The starting design was a 122-residue nanobody (VHH) modelled against an N-acetyltransferase from Deinococcus. It sat with all three CDR loops on the target, forming a largely hydrophobic interface. No experiments were involved: all structures and binding effects are computational predictions.

Target sequence: MSDITIRNQTELKHYEAVLNGEVVAFAEYRPLEGAVMFAHTEVNESIEGKGIGSALIRQALDETRAAGKWVIPMCPFVVGFIQRHPEYVEAVNPQHRRIFGI

Starting nanobody: QVQLQESGGGLVQAGGSLRLSCAVSGSGFVPLPMGWYRQAPGKQREFVASINVVGRINYRDSVKGRFTISRDNAKNTVYLQMNSLKPEDTAVYYCNAEVLYLEEPLPVFDYWGQGTQVTVSS

This is the structural model for those sequences.
Amino acid sequence: MSDITIRNQTELKHYEAVLNGEVVAFAEYRPLEGAVMFAHTEVNESIEGKGIGSALIRQALDETRAAGKWVIPMCPFVVGFIQRHPEYVEAVNPQHRRIFGI
Amino acid sequence: QVQLQESGGGLVQAGGSLRLSCAVSGSGFVPLPMGWYRQAPGKQREFVASINVVGRINYRDSVKGRFTISRDNAKNTVYLQMNSLKPEDTAVYYCNAEVLYLEEPLPVFDYWGQGTQVTVSS
């Protein structure tokens, strides 16, 4: 049974995944006017390979798009997620896509 | 206000090594792709190496295996470690960065340093 909660800690400027009461992954961001810049993602070694990092990024990008804001993927984890899930390319400003390799 | 400052050039014997540095100074932006180009006398400027913000690297074929590009995002600095230098590597080396300004409309501008001379003697 997987009991994962993903939440946005707006005062800390990161999304976090919580498993059994423990933060096991986070994605740091910087809010900008019209955009959210995702600067750093960490996933605990103990939960690697379980899709938790991908679920974290999916929710973060979905919420950013729902807020009408561009995604600026400044970290490799988010770039990698978008490359594996091309439907998220449209979340990135078209003028930035070449720069991030997407 | 954005300035690129190269350092580390000089005279070195063939087979030797040099390390170039380029720091991007200023505020209100992030440098995204950073890289190195070079221009020998009488030739057009040519690409040497690039590294983007997420660590994707490209090299000119003739330097692959001898040169290593890296970056320190905390210092907005890119480095070029040049090993096994040959006289054909003699050139002025220019730092380049594409800079994203963090204010709407989030524009990207291209910046160049003034260059640093690398001379490889036989």
């Amino acid at each position: 049974m997987s009991d994962i909660t993903i939440r946005n800690q707006t005062e800390l400027k990161h999304y976090e995944a919580v498993l059994n009461g423990e933060v096991v992954a986070f994605a740091e961001y910087r809010p900008l006017e019209g955009a959210v810049m995702f600067a750093h993602t960490e996933v605990n070694e103990s939960i690697e390979g379980k899709g938790i990092g991908s679920a974290l990024i999916r929710q973060a990008l979905d919420e950013t798009r729902a807020a009408g804001k561009w995604v600026i993927p400044m970290c490799p984890f988010v770039v990698g997620f978008i490359q594996r899930h091309p439907e998220y390319v449209e979340a990135v400003n078209p003028q930035h896509r070449r720069i991030f390799g997407i | 206000q954005v300035q690129l400052q190269e350092s580390g050039g000089g005279l070195v014997q063939a087979g030797g090594s040099l390390r170039l540095s380029c720091a991007v100074s200023g505020s209100g932006f992030v440098p995204l792709p950073m890289g190195w180009y070079r221009q020998a006398p009488g030739k057009q400027r040519e690409f040497v190496a690039s590294i983007n913000v997420v660590g994707r690297i490209n090299y000119r074929d003739s330097v692959k295996g001898r040169f290593t590009i890296s970056r320190d995002n905390a210092k907005n600095t890119v480095y070029l470690q040049m090993n096994s230098l040959k006289p054909e590597d003699t050139a002025v080396y220019y730092c380049n960065a594409e800079v994203l300004y963090l204010e709407e409309p989030l524009p990207v501008f291209d910046y160049w340093g003034q260059g640093t001379q690398v001379t490889v003697s036989s």

Residues are numbered sequentially along each chain, not by an antibody scheme. In CDR1 and CDR2, the binder's Val30, Leu32, Pro33, Val53 and Val54 covered target Met74, Pro76, Val79, Ile99 and Phe100. In CDR3, Glu98 formed a salt bridge with target Arg98, Leu100 and Leu106 lay against target Ile72 and His96, and Leu106 made a backbone hydrogen bond to that histidine. Binder Leu102, Glu104 and Val108 met target Leu32, Glu33 and Ile99, respectively.

Each step changed the binder and was compared with the parent sequence, the best design up to that point.

The first step, Leu32→Met + Leu100→Arg, was predicted to destabilize the complex and was not kept. Leu32 had rested on target Met74, Ile99 and Phe100, and Leu100 on target Ile72 and His96, but the variant could not be placed reliably. A charge beside Ile72 may have been unfavorable, although the changes were not tested separately.

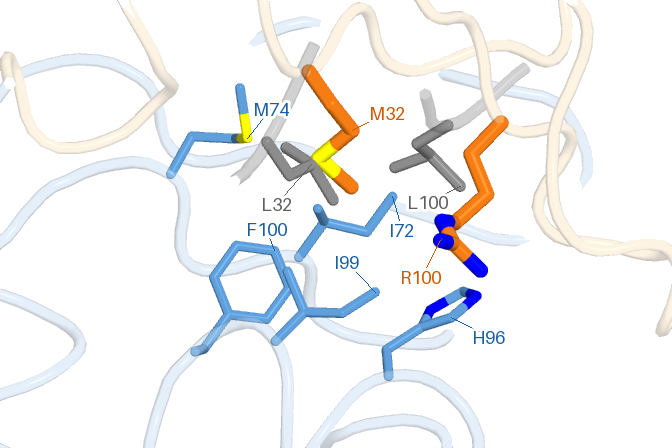
Leu32→Met + Leu100→Arg near target Ile72, Met74, His96, Ile99 and Phe100, with old side chains gray, new ones orange and target residues blue. Dashes in these pictures mark polar contacts in a single prediction; the text goes by what most predictions agree on, which may be fewer bonds.

Glu104→Leu was expected to leave affinity about the same, so the parent sequence stood. Leucine lay against target Glu33 as glutamate had, while binder Val53 lost target Phe100 and Val54 lost target Val79. Removing an acid from beside another acid brought no evident net benefit.

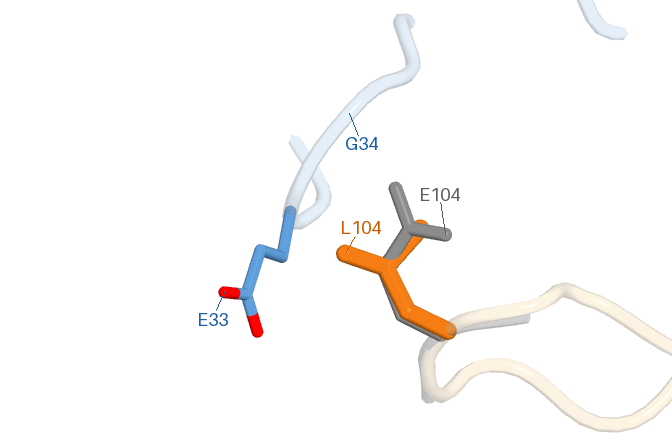
Glu104→Leu beside target Glu33 and Gly34.

Leu102→Phe gave a predicted loss and was dropped. Leucine had contacted target Leu32, whereas the variant had no dependable binding mode. The rigid ring may have fitted this strand poorly.

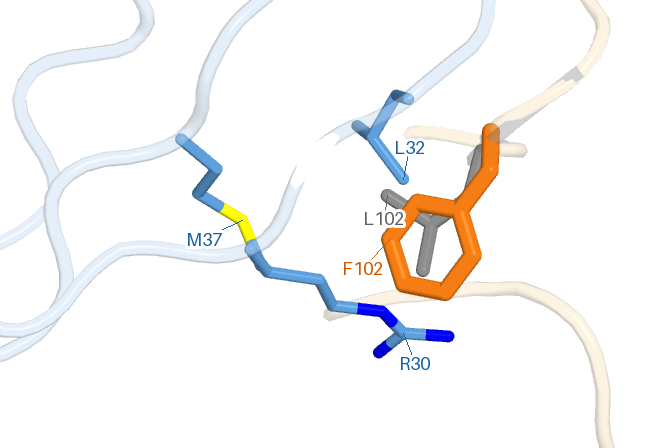
Leu102→Phe, with the variant laid onto the earlier design's pose, near target Arg30, Leu32 and Met37.

For Arg56→Ser, predicted affinity was essentially unchanged, and the change was not adopted. Neither side chain at this CDR2 position touched the target consistently, which suggested that the charge contributed little.

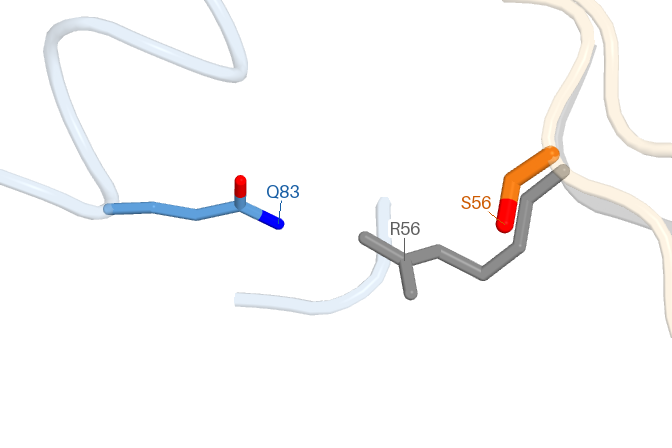
Arg56→Ser, shown with target Gln83.

Pro33→Leu was predicted to stabilize the complex substantially and became the parent sequence. Proline had rested on target Ile99, while leucine only grazed Arg98 and Ile99. Elsewhere, binder Asn52 gained a hydrogen bond to the target Ile99 backbone, Val54 reached target Met74, and Glu98 reached Ile99. Binder Leu102 and Leu106 lost their packing against target Leu32 and His96, respectively. Removing proline's backbone constraint may have let the neighboring loops settle more favorably.

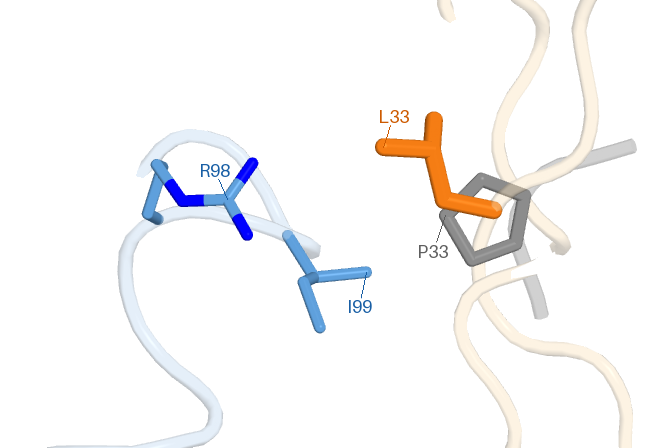
Pro33→Leu beside target Arg98 and Ile99.

Val53→Lys was expected to reduce affinity sharply and was discarded. Valine had contacted both target Met74 and Phe100, but lysine kept only Met74. A long, charged side chain probably suited this nonpolar patch less well than a compact one.

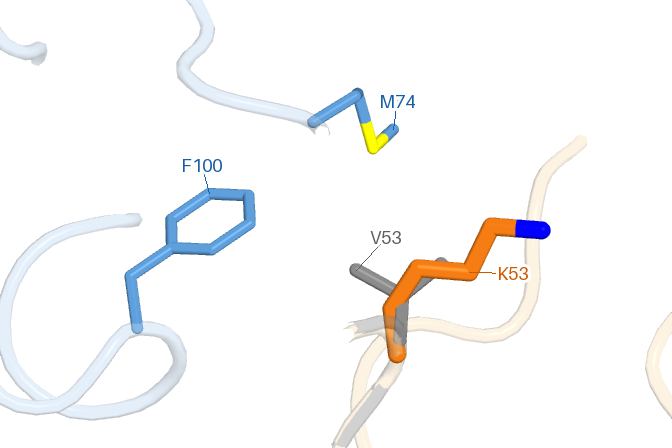
Val53→Lys near target Met74 and Phe100.

Val53→Phe + Leu100→Gln produced a large predicted loss and was set aside. The variant had no trustworthy pose to compare with the parent's packing of Val53 on target Met74 and Phe100, and of Leu100 on target Ile72 and His96. Added bulk at the first site or polarity at the second could have been responsible.

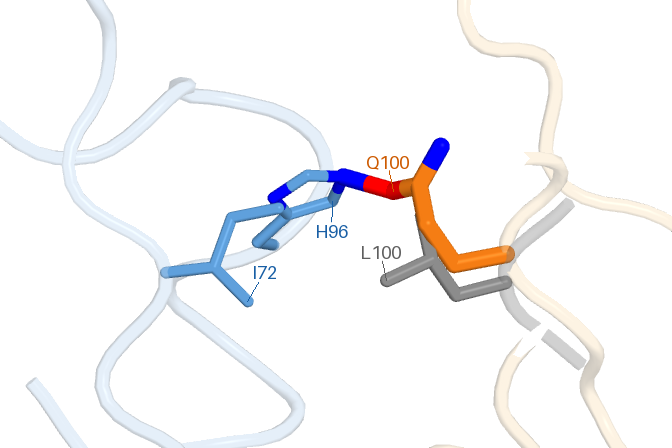
Leu100→Gln near target Ile72 and His96.

With Leu33→Thr + Leu106→Phe, the predicted stability of the complex hardly moved, and the parent sequence was retained. Phe106 kept the backbone hydrogen bond to target His96 and spread over Gly34, Ala35, Trp70, Ile72 and His96. Binder Val30 and Leu102 also picked up target Met37 and Leu32, respectively. However, Thr33 lacked leucine's light contact with target Arg98 and Ile99, the Asn52 hydrogen bond disappeared, and Val54 left target Met74 and Cys75. Gains and losses may have cancelled.

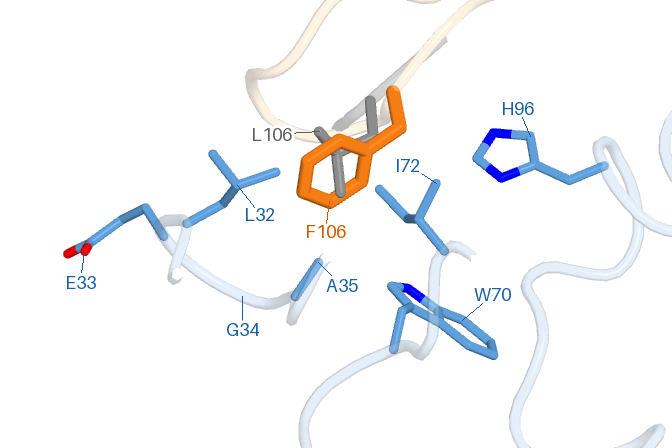
Leu106→Phe among target Leu32, Glu33, Gly34, Ala35, Trp70, Ile72 and His96.

Asn52→Asp was predicted to destabilize the complex and was not carried forward. Asparagine had hydrogen-bonded to the target Ile99 backbone, whereas aspartate merely brushed that residue, and binder Val54 lost target Met74. An amide can donate a hydrogen bond to a backbone carbonyl and a carboxylate cannot, which probably explained the difference.

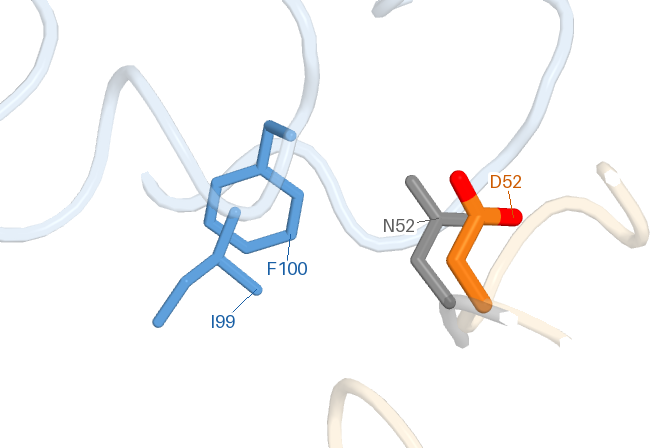
Asn52→Asp beside target Ile99 and Phe100.

A large predicted loss followed Glu104→Leu + Pro105→Leu, and the pair was rejected. In this parent, Glu104 lay against target Glu33 and hydrogen-bonded to the Gly34 backbone, while Leu104 made no lasting contact. Pro105 had only skimmed target Asn93, but Leu105 met target Leu32 and made a backbone hydrogen bond to His96. Because Glu104→Leu alone had been neutral on the earlier parent, reshaping of CDR3 without its proline was a plausible but unproven cause.

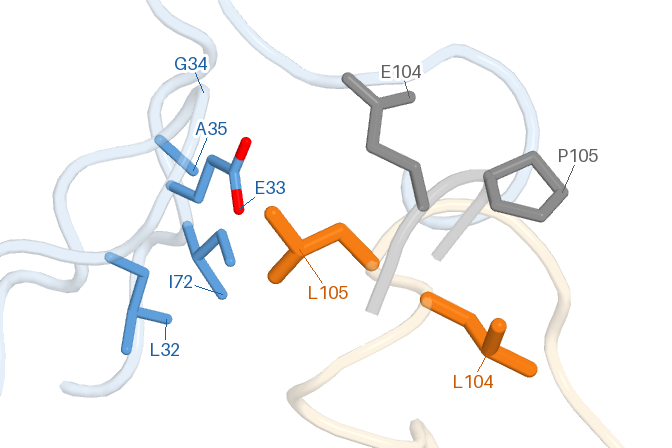
Glu104→Leu + Pro105→Leu, with the old binder laid onto the new pose, near target Leu32, Glu33, Gly34, Ala35 and Ile72.

Asn52→His + Val108→His was expected to reduce affinity greatly and was also left behind. Both original residues had engaged target Ile99, Asn52 through its hydrogen bond and Val108 through packing. The variant's placement was too uncertain to show which histidine was less tolerated.

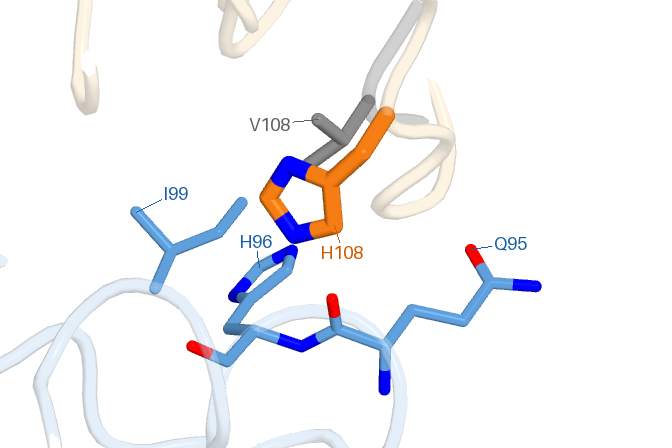
Val108→His, with the variant laid onto the earlier design's pose, near target Gln95, His96 and Ile99.

Leu33→Ile + Leu102→Asp was predicted to destabilize the complex markedly, leaving the parent sequence in place. Ile33 still grazed target Ile99 but no longer Arg98. Where Leu102 had only brushed target Arg30 and Leu32, aspartate lay against Leu32 and hydrogen-bonded to the Glu33 backbone. Meanwhile, binder Val54 lost target Cys75, Pro76 and Val79. That hydrophobic packing may have mattered more than the new hydrogen bond.

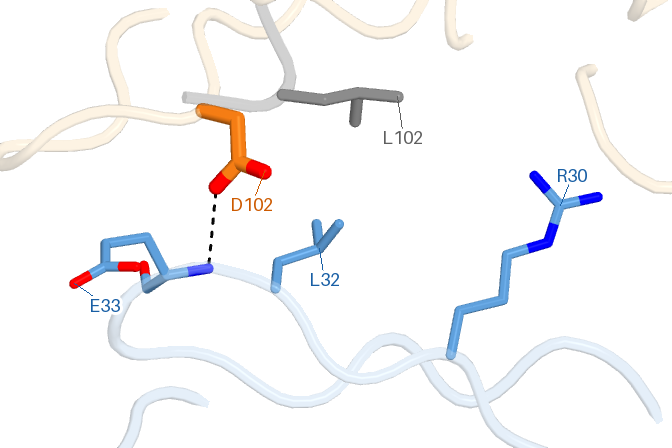
Leu102→Asp near target Arg30, Leu32 and Glu33.

Leu32→Val + Arg56→Ser gave a large predicted gain and became the parent sequence. Val32 kept target Ile99 and Phe100 but gave up Met74, as did binder Val54. Ser56 dropped arginine's faint contact with target Phe100 and Gly101. Binder Leu33 now settled on target Ile99, and Leu102 regained target Leu32. Since Arg56→Ser alone had been neutral, the smaller residue at position 32 probably contributed most, perhaps by allowing a closer fit, although that comparison involved a different parent.

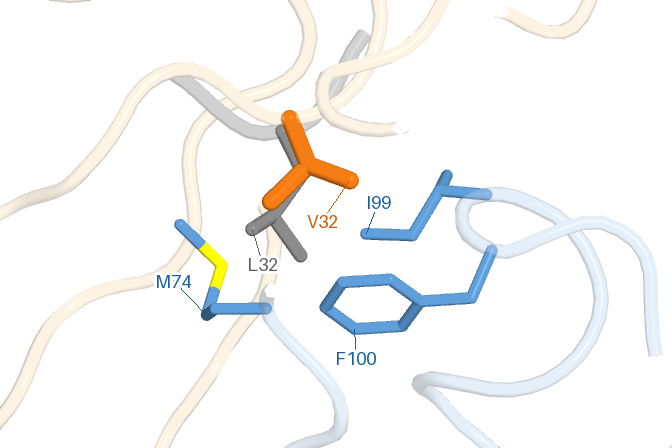
Leu32→Val near target Met74, Ile99 and Phe100.

Val32→Tyr + Leu106→Tyr was expected to reduce affinity severely and was not kept. Tyr32 reached target Met74 and retained Ile99 but lost Phe100. Tyr106 preserved the backbone hydrogen bond to target His96, added one to the Glu33 backbone, and covered Leu32, Glu33, Ala35 and Ile72. Binder Leu100 and Leu102, however, lost target Ile72 and Leu32, respectively. Either ring may have displaced neighboring residues from useful contacts.

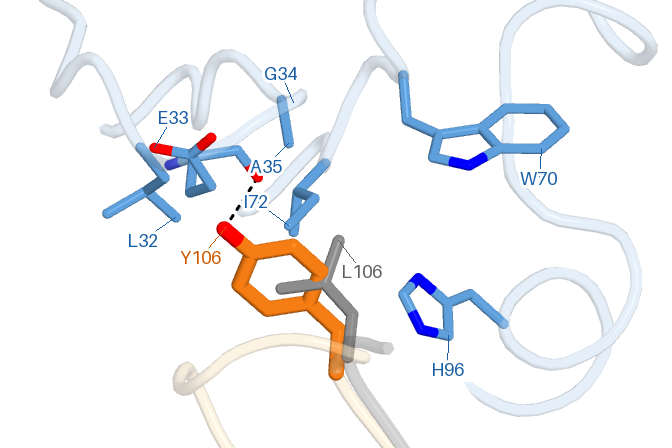
Leu106→Tyr among target Leu32, Glu33, Gly34, Ala35, Trp70, Ile72 and His96.

Phe29→Ile + Leu106→His was expected to enhance affinity and was adopted as the parent sequence. Position 29 made no consistent target contact before or after. His106 kept the backbone hydrogen bond to target His96, added one to the Glu33 backbone, and lay against target Leu32, which binder Leu102 relinquished. Binder Val54 regained target Met74. A modest polar ring may have suited this mix of exposed backbone and nonpolar surface, but an indirect effect of Ile29 could not be excluded.

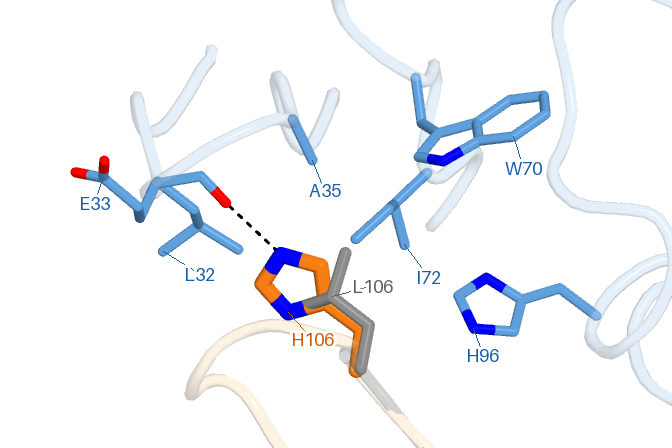
Leu106→His among target Leu32, Glu33, Ala35, Trp70, Ile72 and His96.

Val53→Leu + Glu98→Tyr led to a steep predicted loss and was discarded. Leu53 kept target Met74 but lost Phe100, as lysine had. Tyr98 lay against target Arg98 and Ile99 but could not replace the salt bridge. Although binder Leu100 gained target Met74, Val54 lost it, and the Asn52 hydrogen bond disappeared. Both changes removed contacts, so neither could be singled out.

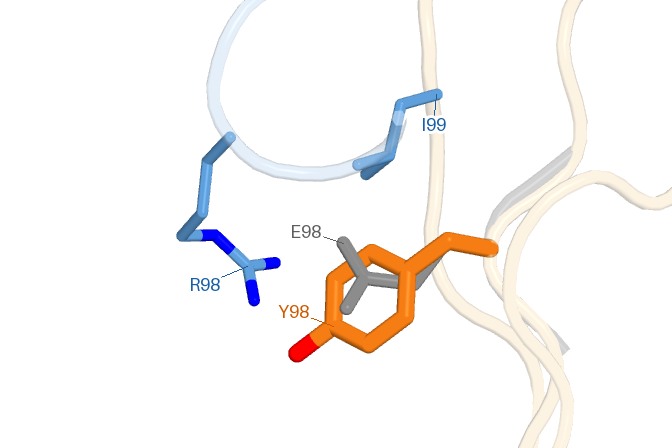
Glu98→Tyr beside target Arg98 and Ile99.

The best design overall carried Phe29→Ile + Leu32→Val + Pro33→Leu + Arg56→Ser + Leu106→His. It showed a large predicted gain over the start, and its interface was modelled with confidence.

Final nanobody: QVQLQESGGGLVQAGGSLRLSCAVSGSGIVPVLMGWYRQAPGKQREFVASINVVGSINYRDSVKGRFTISRDNAKNTVYLQMNSLKPEDTAVYYCNAEVLYLEEPHPVFDYWGQGTQVTVSS

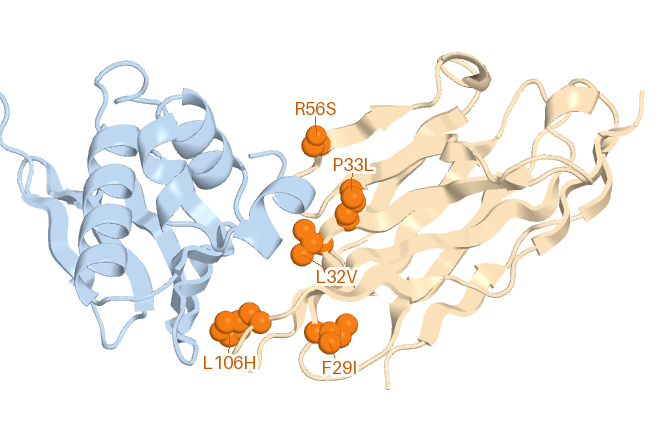
The final complex, with the target pale blue, the binder pale orange and side chains that differ from the start as orange spheres.

Taken together, the predictions favored compact aliphatic side chains over the target's Met74, Ile99 and Phe100. The binder supplied valines at 30, 32, 53 and 108 and leucine at 33, with Val54 extending the cover to target Cys75, Pro76 and Val79. Binder Leu100 provided nonpolar packing against target Ile72, His96 and Phe100. The favored polar features were a hydrogen-bond donor at binder position 52 for the target Ile99 backbone, an acid at 98 opposite target Arg98, and a histidine at 106 engaging the target Glu33 backbone while keeping its own backbone bond to His96.

The predictions argued against proline at binder position 33, lysine at 53, aspartate at 52 and phenylalanine at 102. With less certainty, because the changes came in pairs, they also disfavored larger residues at 32 and 53, polar residues at 100 and 108, and replacement of Glu98 or Pro105. New CDR3 contacts generally brought no predicted benefit when packing around target Ile72 to Val79 and Phe100 was given up.